# Reading side-chain changes in a minibinder against a bacterial VRR-NUC protein

The target was a bacterial VRR-NUC domain-containing protein.

Target sequence: MAARWTLEDVRRIEARRIGRKLGLPEALPMPTEHEEQKALMDWWRWYAPACGLDERLLMAIPNAGKRSRATGRWFKAEGLRAGAPDLLLAVPRGRRHGLFVENKRRTGGRVSGEQEDMLALLAAQGYQVTVCRGWDEARATIQQYMEAES

Starting minibinder: MAEFVASLSYSQKLNVANYAMELASFSTDIALVEKVRDFFREAARSSGSEEGRRTFVRAEAQASRRLRELRRAARRQ

Backbone model:
């Protein structure tokens, strides 16, 4: 059975075709997760006003970072949660209270058991939760979420 | 560039904008980022609606900010 093309597949194919006519390259070095998140935020900054939204409504959630013995304990005592998703879009749509996005590298990234548990907990609370690979999947998820009927 | 960009529908411009913003965000090639900024400028100029124009003006501003960052870094050499 042949794979079905999604609307996003069609959009990407067309964008690449047009980009070639503009002389844009098709390939770039694979970015880090931080670079992906910056690209997403750059996109959101110009896109959010078109939806009538303040750009601050898409927020990065602090995750467990580099940990010293004292620093790690201090952050957990103040609410740092293992497995917390990278991003929250604090905009309700329909019956969804908001959107959480876990953004992974385009290859190689894994969803840990702690992340799976946290995503399930958040979904049970009425949030949409999505794991995306790269900023463009995250962008598509956010755009689709914003396009969904309330 | 201008004539071709003007021939694109709003949907086509937006789809290319997503891809072009990725290039501007990750590339250190000043000439490439200049090309992306110029695309956004032409997309804004050829928009048939005020909302479309404003959208692409904001995208141009984002690419211009990236370009200034790269130019500032190059001057420190």
């Amino acid at each position: 059975m042949a794979a079905r093309w999604t609307l996003e597949d069609v959009r990407r194919i067309e964008a690449r075709r047009i980009g070639r006519k503009l002389g844009l390259p098709e390939a770039l070095p694979m970015p880090t997760e931080h670079e992906e998140q910056k690209a997403l935020m750059d996109w959101w900054r110009w896109y959010a006003p078109a939806c009538g939204l303040d750009e601050r409504l898409l927020m990065a959630i602090p995750n467990a970072g580099k940990r010293s013995r004292a620093t790690g304990r201090w952050f957990k005592a103040e609410g740092l949660r293992a497995g917390a998703p990278d991003l929250l879009l604090a905009v309700p749509r329909g019956r969804r209270h908001g959107l959480f996005v876990e953004n992974k590298r385009r290859t190689g990234g894994r969803v840990s058991g702690e992340q799976e548990d946290m995503l399930a907990l958040l979904a049970a609370q009425g949030y949409q939760v999505t794991v995306c690979r790269g900023w463009d999947e995250a962008r598509a998820t956010i755009q689709q979420y914003m396009e969904a009927e309330s | 560039m201008a004539e071709f960009v003007a021939s694109l529908s709003y949907s086509q411009k937006l789809n290319v904008a997503n891809y072009a913003m990725e290039l501007a965000s990750f590339s250190t090639d000043i000439a490439l980022v200049e090309k992306v900024r110029d695309f956004f400028r032409e997309a804004a100029r050829s928009s048939g609606s005020e909302e479309g124009r404003r959208t692409f003006v904001r995208a141009e501003a984002q690419a211009s900010r990236r370009l200034r960052e790269l130019r500032r870094a190059a001057r420190r050499q």

Nothing was measured at the bench; every structure and every effect on binding was a model's prediction.

## Round 1: Q12N/K35A

The predicted effect of Q12N/K35A on the starting design, the first reference, was unfavorable for binding. Binder Gln12 had hydrogen-bonded to target Glu14 and rested against Ile18, while binder Lys35 had bonded to the backbone of target Gly23 and touched Leu24. With both shortened, the binder could not be placed reliably. Lost reach was a plausible cause, though neither change was tested alone. The pair was dropped.

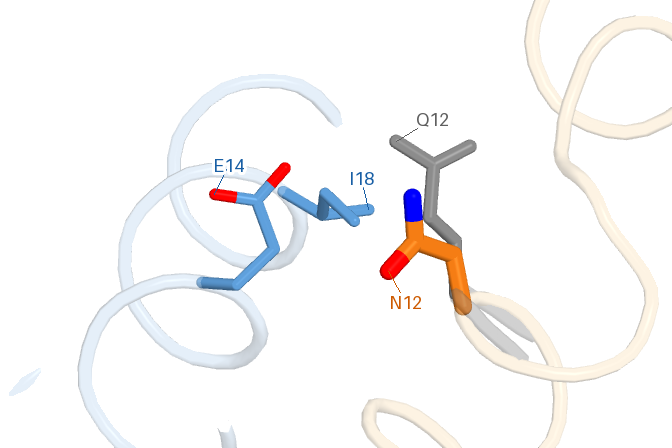
Q12N beside target Glu14 and Ile18, with the old side chain in gray, the new one in orange and target residues in blue. Throughout, dashed lines are the polar contacts of just the one model drawn; some don't hold up in repeat predictions, and the text doesn't count them.

## Round 2: R58M

With R58M, the binder was predicted to grip the target about as well as the reference. In binder helix 4, Arg58 had lain against target Trp46 and Pro49 and hydrogen-bonded to the Trp46 backbone. Methionine kept only the nonpolar contact with Trp46, which suggested that the hydrogen bond was dispensable. Arg58 stayed.

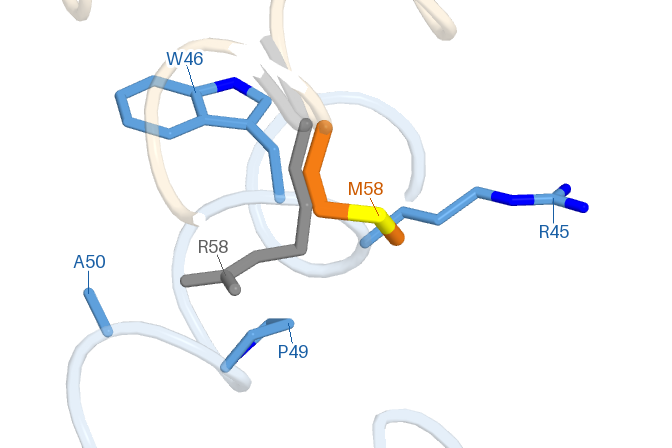
R58M with target Arg45, Trp46, Pro49 and Ala50.

## Round 3: L14A

Placed in the reference, L14A seemed inconsequential for predicted binding. Leu14, in binder helix 2, had leaned on target Trp46, whereas alanine made no lasting contact. Elsewhere, binder Phe26 reached target Pro29, and binder Gln62 lost its hydrogen bond to target Asp42. Other binder residues surrounded Trp46 and perhaps made the leucine redundant. The change was not kept.

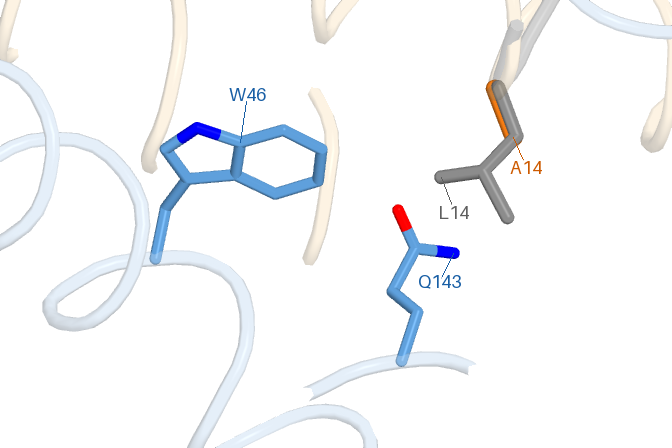
L14A with target Trp46 and Gln143.

## Round 4: Y19W

Introducing Y19W left predicted binding intact. Tyr19, in binder helix 2, had touched target Ala15, Arg16 and Leu24 and hydrogen-bonded to the Pro25 backbone. Tryptophan still met Ala15 and Arg16, but exchanged the other interactions for contact with target Glu26. Another large ring could apparently serve here without that hydrogen bond. The reference retained tyrosine.

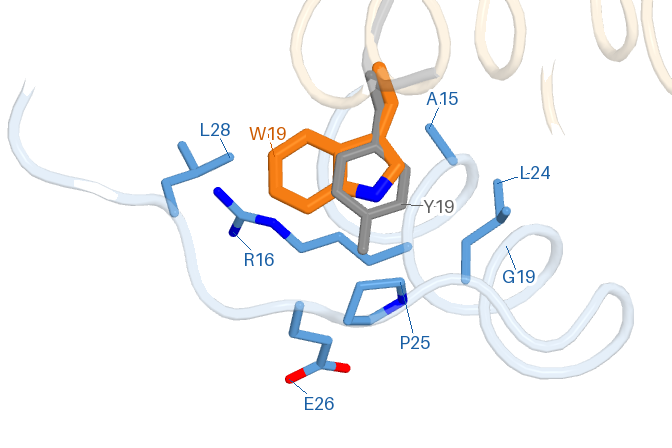
Y19W among target Ala15, Arg16, Leu24, Pro25 and Glu26.

## Round 5: E22S

Under E22S, the modelled interface became stronger. Glu22, in binder helix 2, had formed a salt bridge with target Arg106 while lying against Trp135. Serine gave up the bridge and kept the tryptophan contact. Binder Met21 also gained contact with target Asp42, while binder Arg58 stopped packing against target Trp46 and binder Gln62 lost a hydrogen bond to Asp42.

Stripping water from a carboxylate is costly, and beside an aromatic ring that cost may have exceeded what the salt bridge repaid. E22S was carried forward in the new reference.

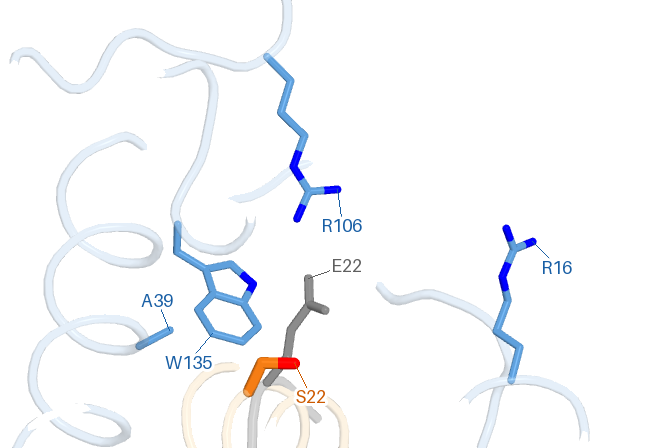
E22S with target Arg16, Ala39, Arg106 and Trp135.

## Round 6: Y19N

The computed effect of Y19N was unfavorable for binding. In this reference, binder Tyr19 lay against target Leu24 and hydrogen-bonded to the backbone of Pro25 and Glu26. Asparagine merely grazed the latter two. Since tryptophan had been tolerated, the position seemed to need the size and reach of a ring more than a polar group. Tyr19 stayed.

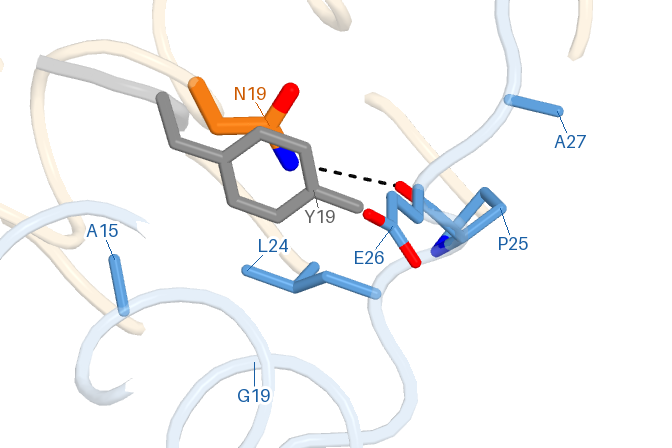
Y19N beside target Leu24, Pro25 and Glu26.

## Round 7: F39I

With F39I, the binder's expected grip was about the same. Phe39, in binder helix 3, had touched target Leu22, and isoleucine reached both Leu22 and Leu24. Binder Asn15 gained a hydrogen bond to target Glu14, and the bond from binder Gln62 moved from the backbone of target Asp42 to its side chain. Against this, binder Met1 lost target Leu22 and binder Met21 lost Asp42. Gains and losses may have cancelled, and the reference stood.

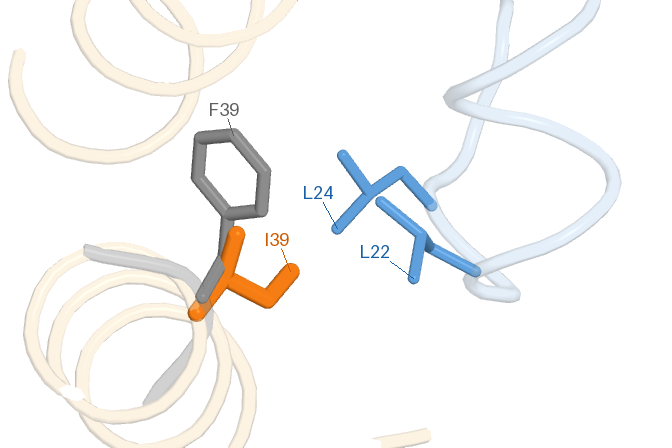
F39I with target Leu22 and Leu24.

## Round 8: M21K/Q62L

In the reference, M21K/Q62L appeared unfavorable to predicted binding. Binder Met21 had rested against target Asp42 and Trp46, while binder Gln62 had touched target Asp42 and Arg45 and bonded to the Asp42 backbone. The variant gave no dependable bound arrangement. A charged lysine beside Trp46 or the loss of the glutamine's amide could have been responsible, but the two were not separated. Both changes were discarded.

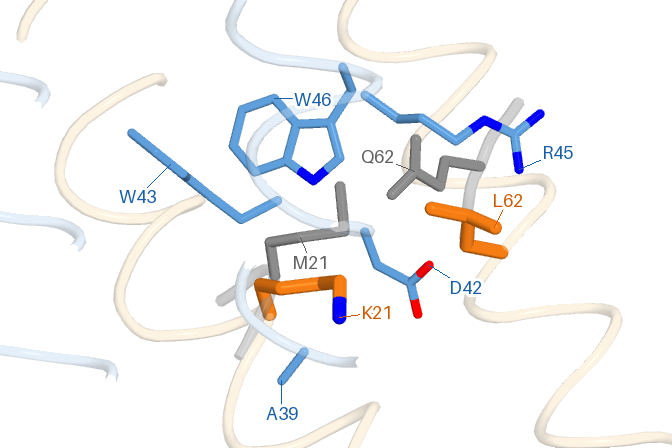
M21K/Q62L with target Asp42, Trp43, Arg45 and Trp46.

## Round 9: M1I

Introducing M1I neither raised nor lowered predicted binding. At the binder's N-terminus, isoleucine met target Leu22 as methionine had. Farther away, binder Arg58 regained its packing against target Trp46, and binder Glu69 formed a salt bridge with target Lys38. Binder Gln62 left target Arg45 and bonded to the side chain of Asp42 in place of its backbone. These shifts brought no net benefit, so Met1 remained.

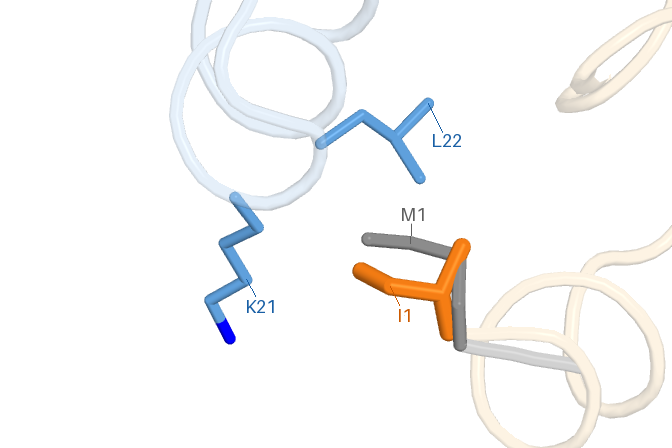
M1I beside target Lys21 and Leu22.

## Round 10: F4W/R65Y

Under F4W/R65Y, the computed interface became weaker. In binder helix 1, Trp4 covered target Ile18, Lys21 and Leu22, as Phe4 had. Replacing binder Arg65 removed a positive charge near target Arg45, but the tyrosine found no steady partner. Binder Leu32 gained target Leu24, and binder Phe26 lost target Leu28. The contacts did not clearly explain the decline, and the pair was set aside.

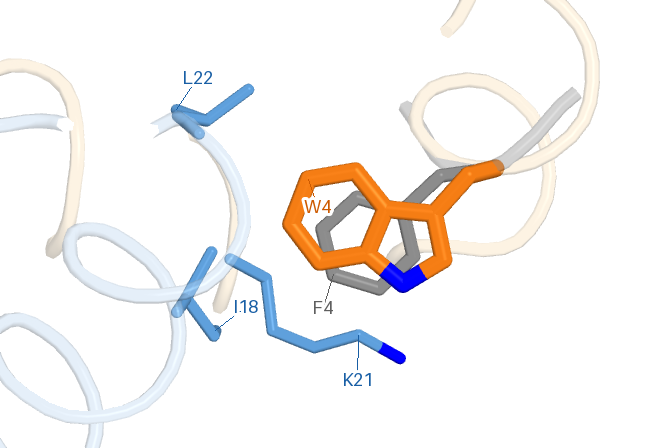
F4W with target Ile18, Lys21 and Leu22.

## Round 11: M1V

The predicted effect of M1V was neutral for binding. Binder Met1 had lain against target Leu22, which the shorter valine only brushed. Together with M1I, this suggested that the terminal contact contributed little. The reference was unchanged.

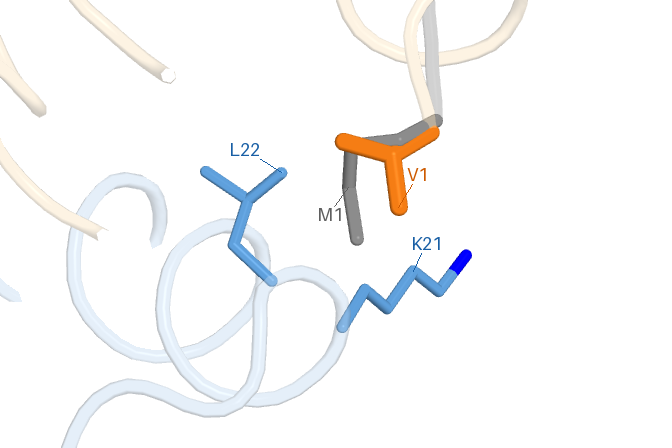
M1V beside target Lys21 and Leu22.

## Round 12: F39W/Q62N

With F39W/Q62N, the binder was predicted to grip the target less well. Binder Trp39 kept the contact with target Leu22. Binder Asn62 still bonded to the backbone of target Asp42, but lay against Trp46 instead of Asp42 and Arg45. Asp42 also lost its contact with binder Met21 and a hydrogen bond from binder Ser25, although binder Glu69 gained a salt bridge to target Lys38. Loosening around Asp42 may have mattered, but neither change could be blamed alone, and neither was kept.

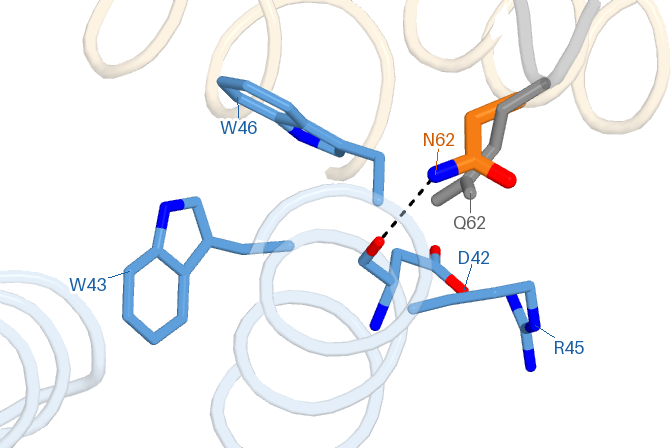
Q62N with target Asp42, Trp43, Arg45 and Trp46.

## Round 13: L8Y

Placed in the reference, L8Y seemed unfavorable to modelled binding. Leu8, in the loop between the binder's first two helices, had nestled against target Ile18. With tyrosine there, the binder's position on the target became uncertain. The longer, rigid ring may not have fitted a space that suited leucine, so Leu8 stayed.

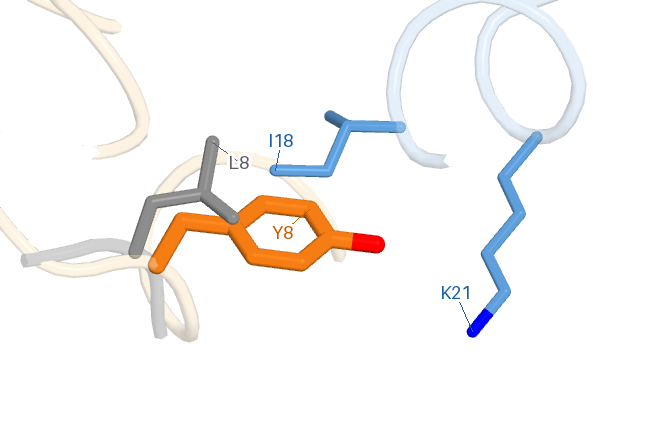
L8Y beside target Ile18 and Lys21.

## Round 14: V16T/A59S

Introducing V16T/A59S lowered predicted binding. Val16 in binder helix 2 had touched target Ile18, and Ala59 in binder helix 4 had touched target Trp46. No trustworthy complex emerged for the variant. Each change brought a hydroxyl to a nonpolar contact, where it might have shed water without finding a partner, though their separate costs were unknown. The reference stood.

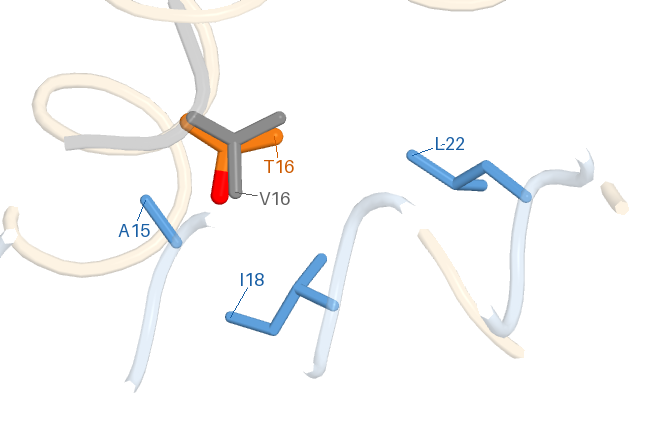
V16T with target Ala15, Ile18 and Leu22.

## Round 15: F4Y

Under F4Y, the modelled interface became neither stronger nor weaker. Binder Tyr4 covered target Ile18, Lys21 and Leu22 just as phenylalanine had. The shared ring apparently did the work, and the hydroxyl added nothing evident. Phe4 was retained.

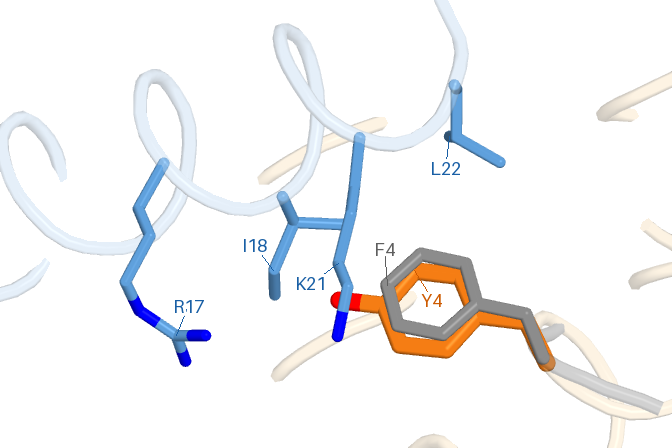
F4Y with target Arg17, Ile18, Lys21 and Leu22.

## Round 16: T55S/Q62R

The computed effect of T55S/Q62R was unfavorable for binding. Binder Thr55 had rested against target Trp46, whereas serine hydrogen-bonded to the backbone of target Ala50. Binder Arg62 formed a salt bridge with target Asp42 but also sat near the positive charges of target Lys38 and Arg45. Binder Phe26 lost target Leu28. Repulsion, thinner cover of Trp46 or both may have outweighed the new bridge. The pair was dropped.

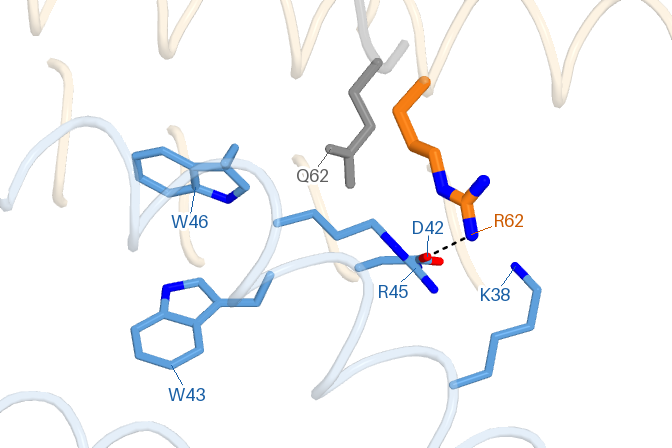
Q62R among target Lys38, Asp42, Arg45 and Trp46.

## Round 17: F26T

With F26T, the binder was predicted to grip the target better. Phe26, in binder helix 2, had spread across target Leu28, Pro31, Glu35, Ala39 and Trp135, while threonine only skimmed Pro29, Glu35 and Ala39. Binder Thr55 gained a backbone hydrogen bond to target Trp46. Binder Met21 lost its packing against target Asp42, as did binder Gln62 against Asp42 and Arg45.

The contacts, mostly losses, did not explain the gain, although a smaller residue might have let the binder settle differently. F26T joined E22S in the reference.

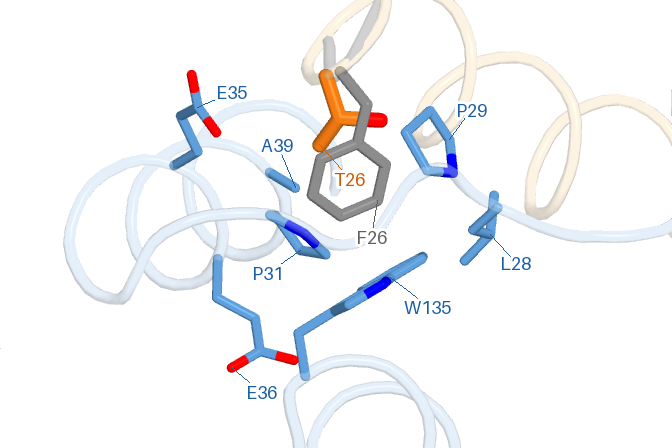
F26T among target Leu28, Pro29, Pro31, Glu35, Ala39 and Trp135.

## Round 18: Q62F

In the reference, Q62F appeared favorable to predicted binding. Gln62, in binder helix 4, had been hydrogen-bonding to the backbone of target Asp42 and Trp46. Phenylalanine simply lay against Asp42, and binder Asn18 lost its packing against target Trp43.

A broad, uncharged ring may have covered this surface better than a flexible amide. Leucine, asparagine and arginine had been tried here only alongside other changes and before F26T, so their outcomes had never established a need for glutamine. Q62F was carried forward.

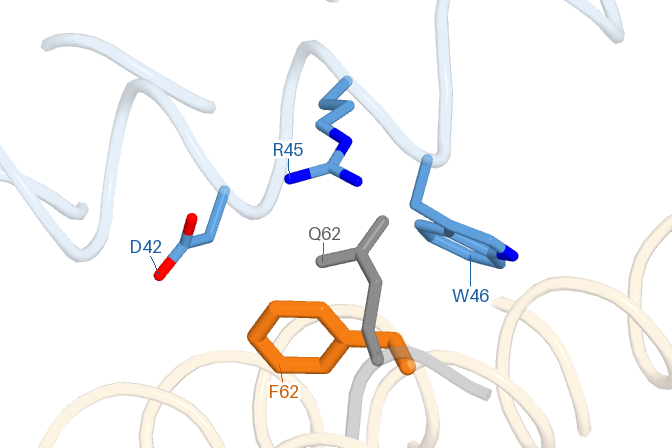
Q62F with target Asp42, Arg45 and Trp46.

## Round 19: L23V/T26F

Introducing L23V/T26F raised predicted binding. Binder Leu23 had touched target Leu24 and Pro25, and valine met Pro25 and Leu28 instead. Binder Thr26 had rested only against target Glu35, whereas the restored phenylalanine also reached Pro31, Ala39 and Trp135. Binder Leu14 gained target Tyr47, and binder Met21 gained target Asp42 and Trp43. Binder Val16 and Ser22 lost their packing against target Ala15 and Trp135 respectively, and binder Ser25 lost a backbone hydrogen bond to target Lys38.

Binder positions 23 and 26 lay about one helical turn apart, so the smaller valine may have made room for the ring to sit well. That remained an inference, since L23V was never tried with Thr26. Both changes were kept.

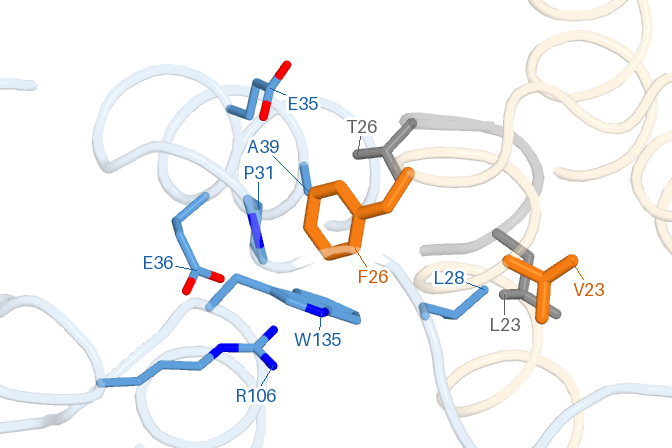
L23V/T26F among target Leu28, Pro31, Glu35, Ala39 and Trp135.

## What the target wanted from a binder

The best design carried E22S/L23V/Q62F, with position 26 back at phenylalanine. It was predicted to bind far better than the starting design, and its interface was modelled with confidence.

Final sequence: MAEFVASLSYSQKLNVANYAMSVASFSTDIALVEKVRDFFREAARSSGSEEGRRTFVRAEAFASRRLRELRRAARRQ

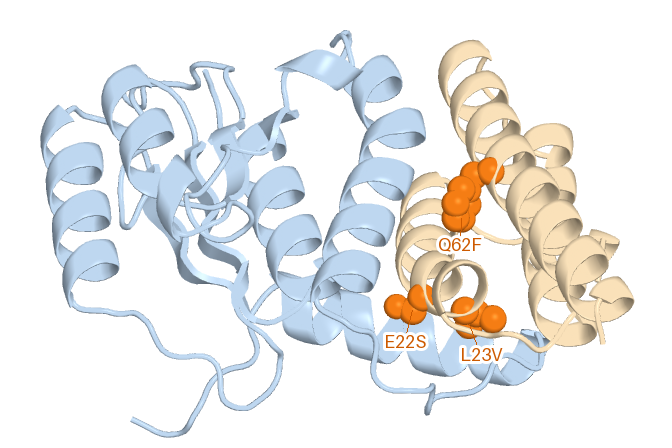
The whole final complex, with the target in pale blue, the binder in pale orange and the side chains that differ from the start as orange spheres.

Around target Ile18 and Leu22, the predictions favored nonpolar cover from binder Phe4, Leu8, Val16 and Phe39, with binder Gln12 reaching target Glu14. Tyrosine at binder position 4 and isoleucine at 39 were tolerated, and position 1 mattered little. Beside target Leu24 and Pro25, binder position 19 appeared to need a large aromatic side chain.

Near target Trp135, the predictions favored a small, neutral serine at binder position 22, which hydrogen-bonded to that tryptophan in the final model. Binder Phe26 did best with a compact valine at 23. Target Trp46 was surrounded by binder Leu14, Ala17, Met21, Thr55, Arg58 and Ala59, of which Leu14 and Arg58 proved replaceable. Nearby, binder Asn18 hydrogen-bonded to target Trp43 and Gln143, and phenylalanine was favored over glutamine at binder position 62, against target Asp42.

The predictions argued against tyrosine at binder position 8 and a short polar residue at 19. Less certainly, because the changes came in pairs, they disfavored shortening positions 12 and 35, adding hydroxyls at 16 and 59, placing tryptophan at 4 or 39, and putting positive charge at 21 or 62. Overall, they favored well-fitted, uncharged side chains, and a salt bridge alone was a poor guide to improvement.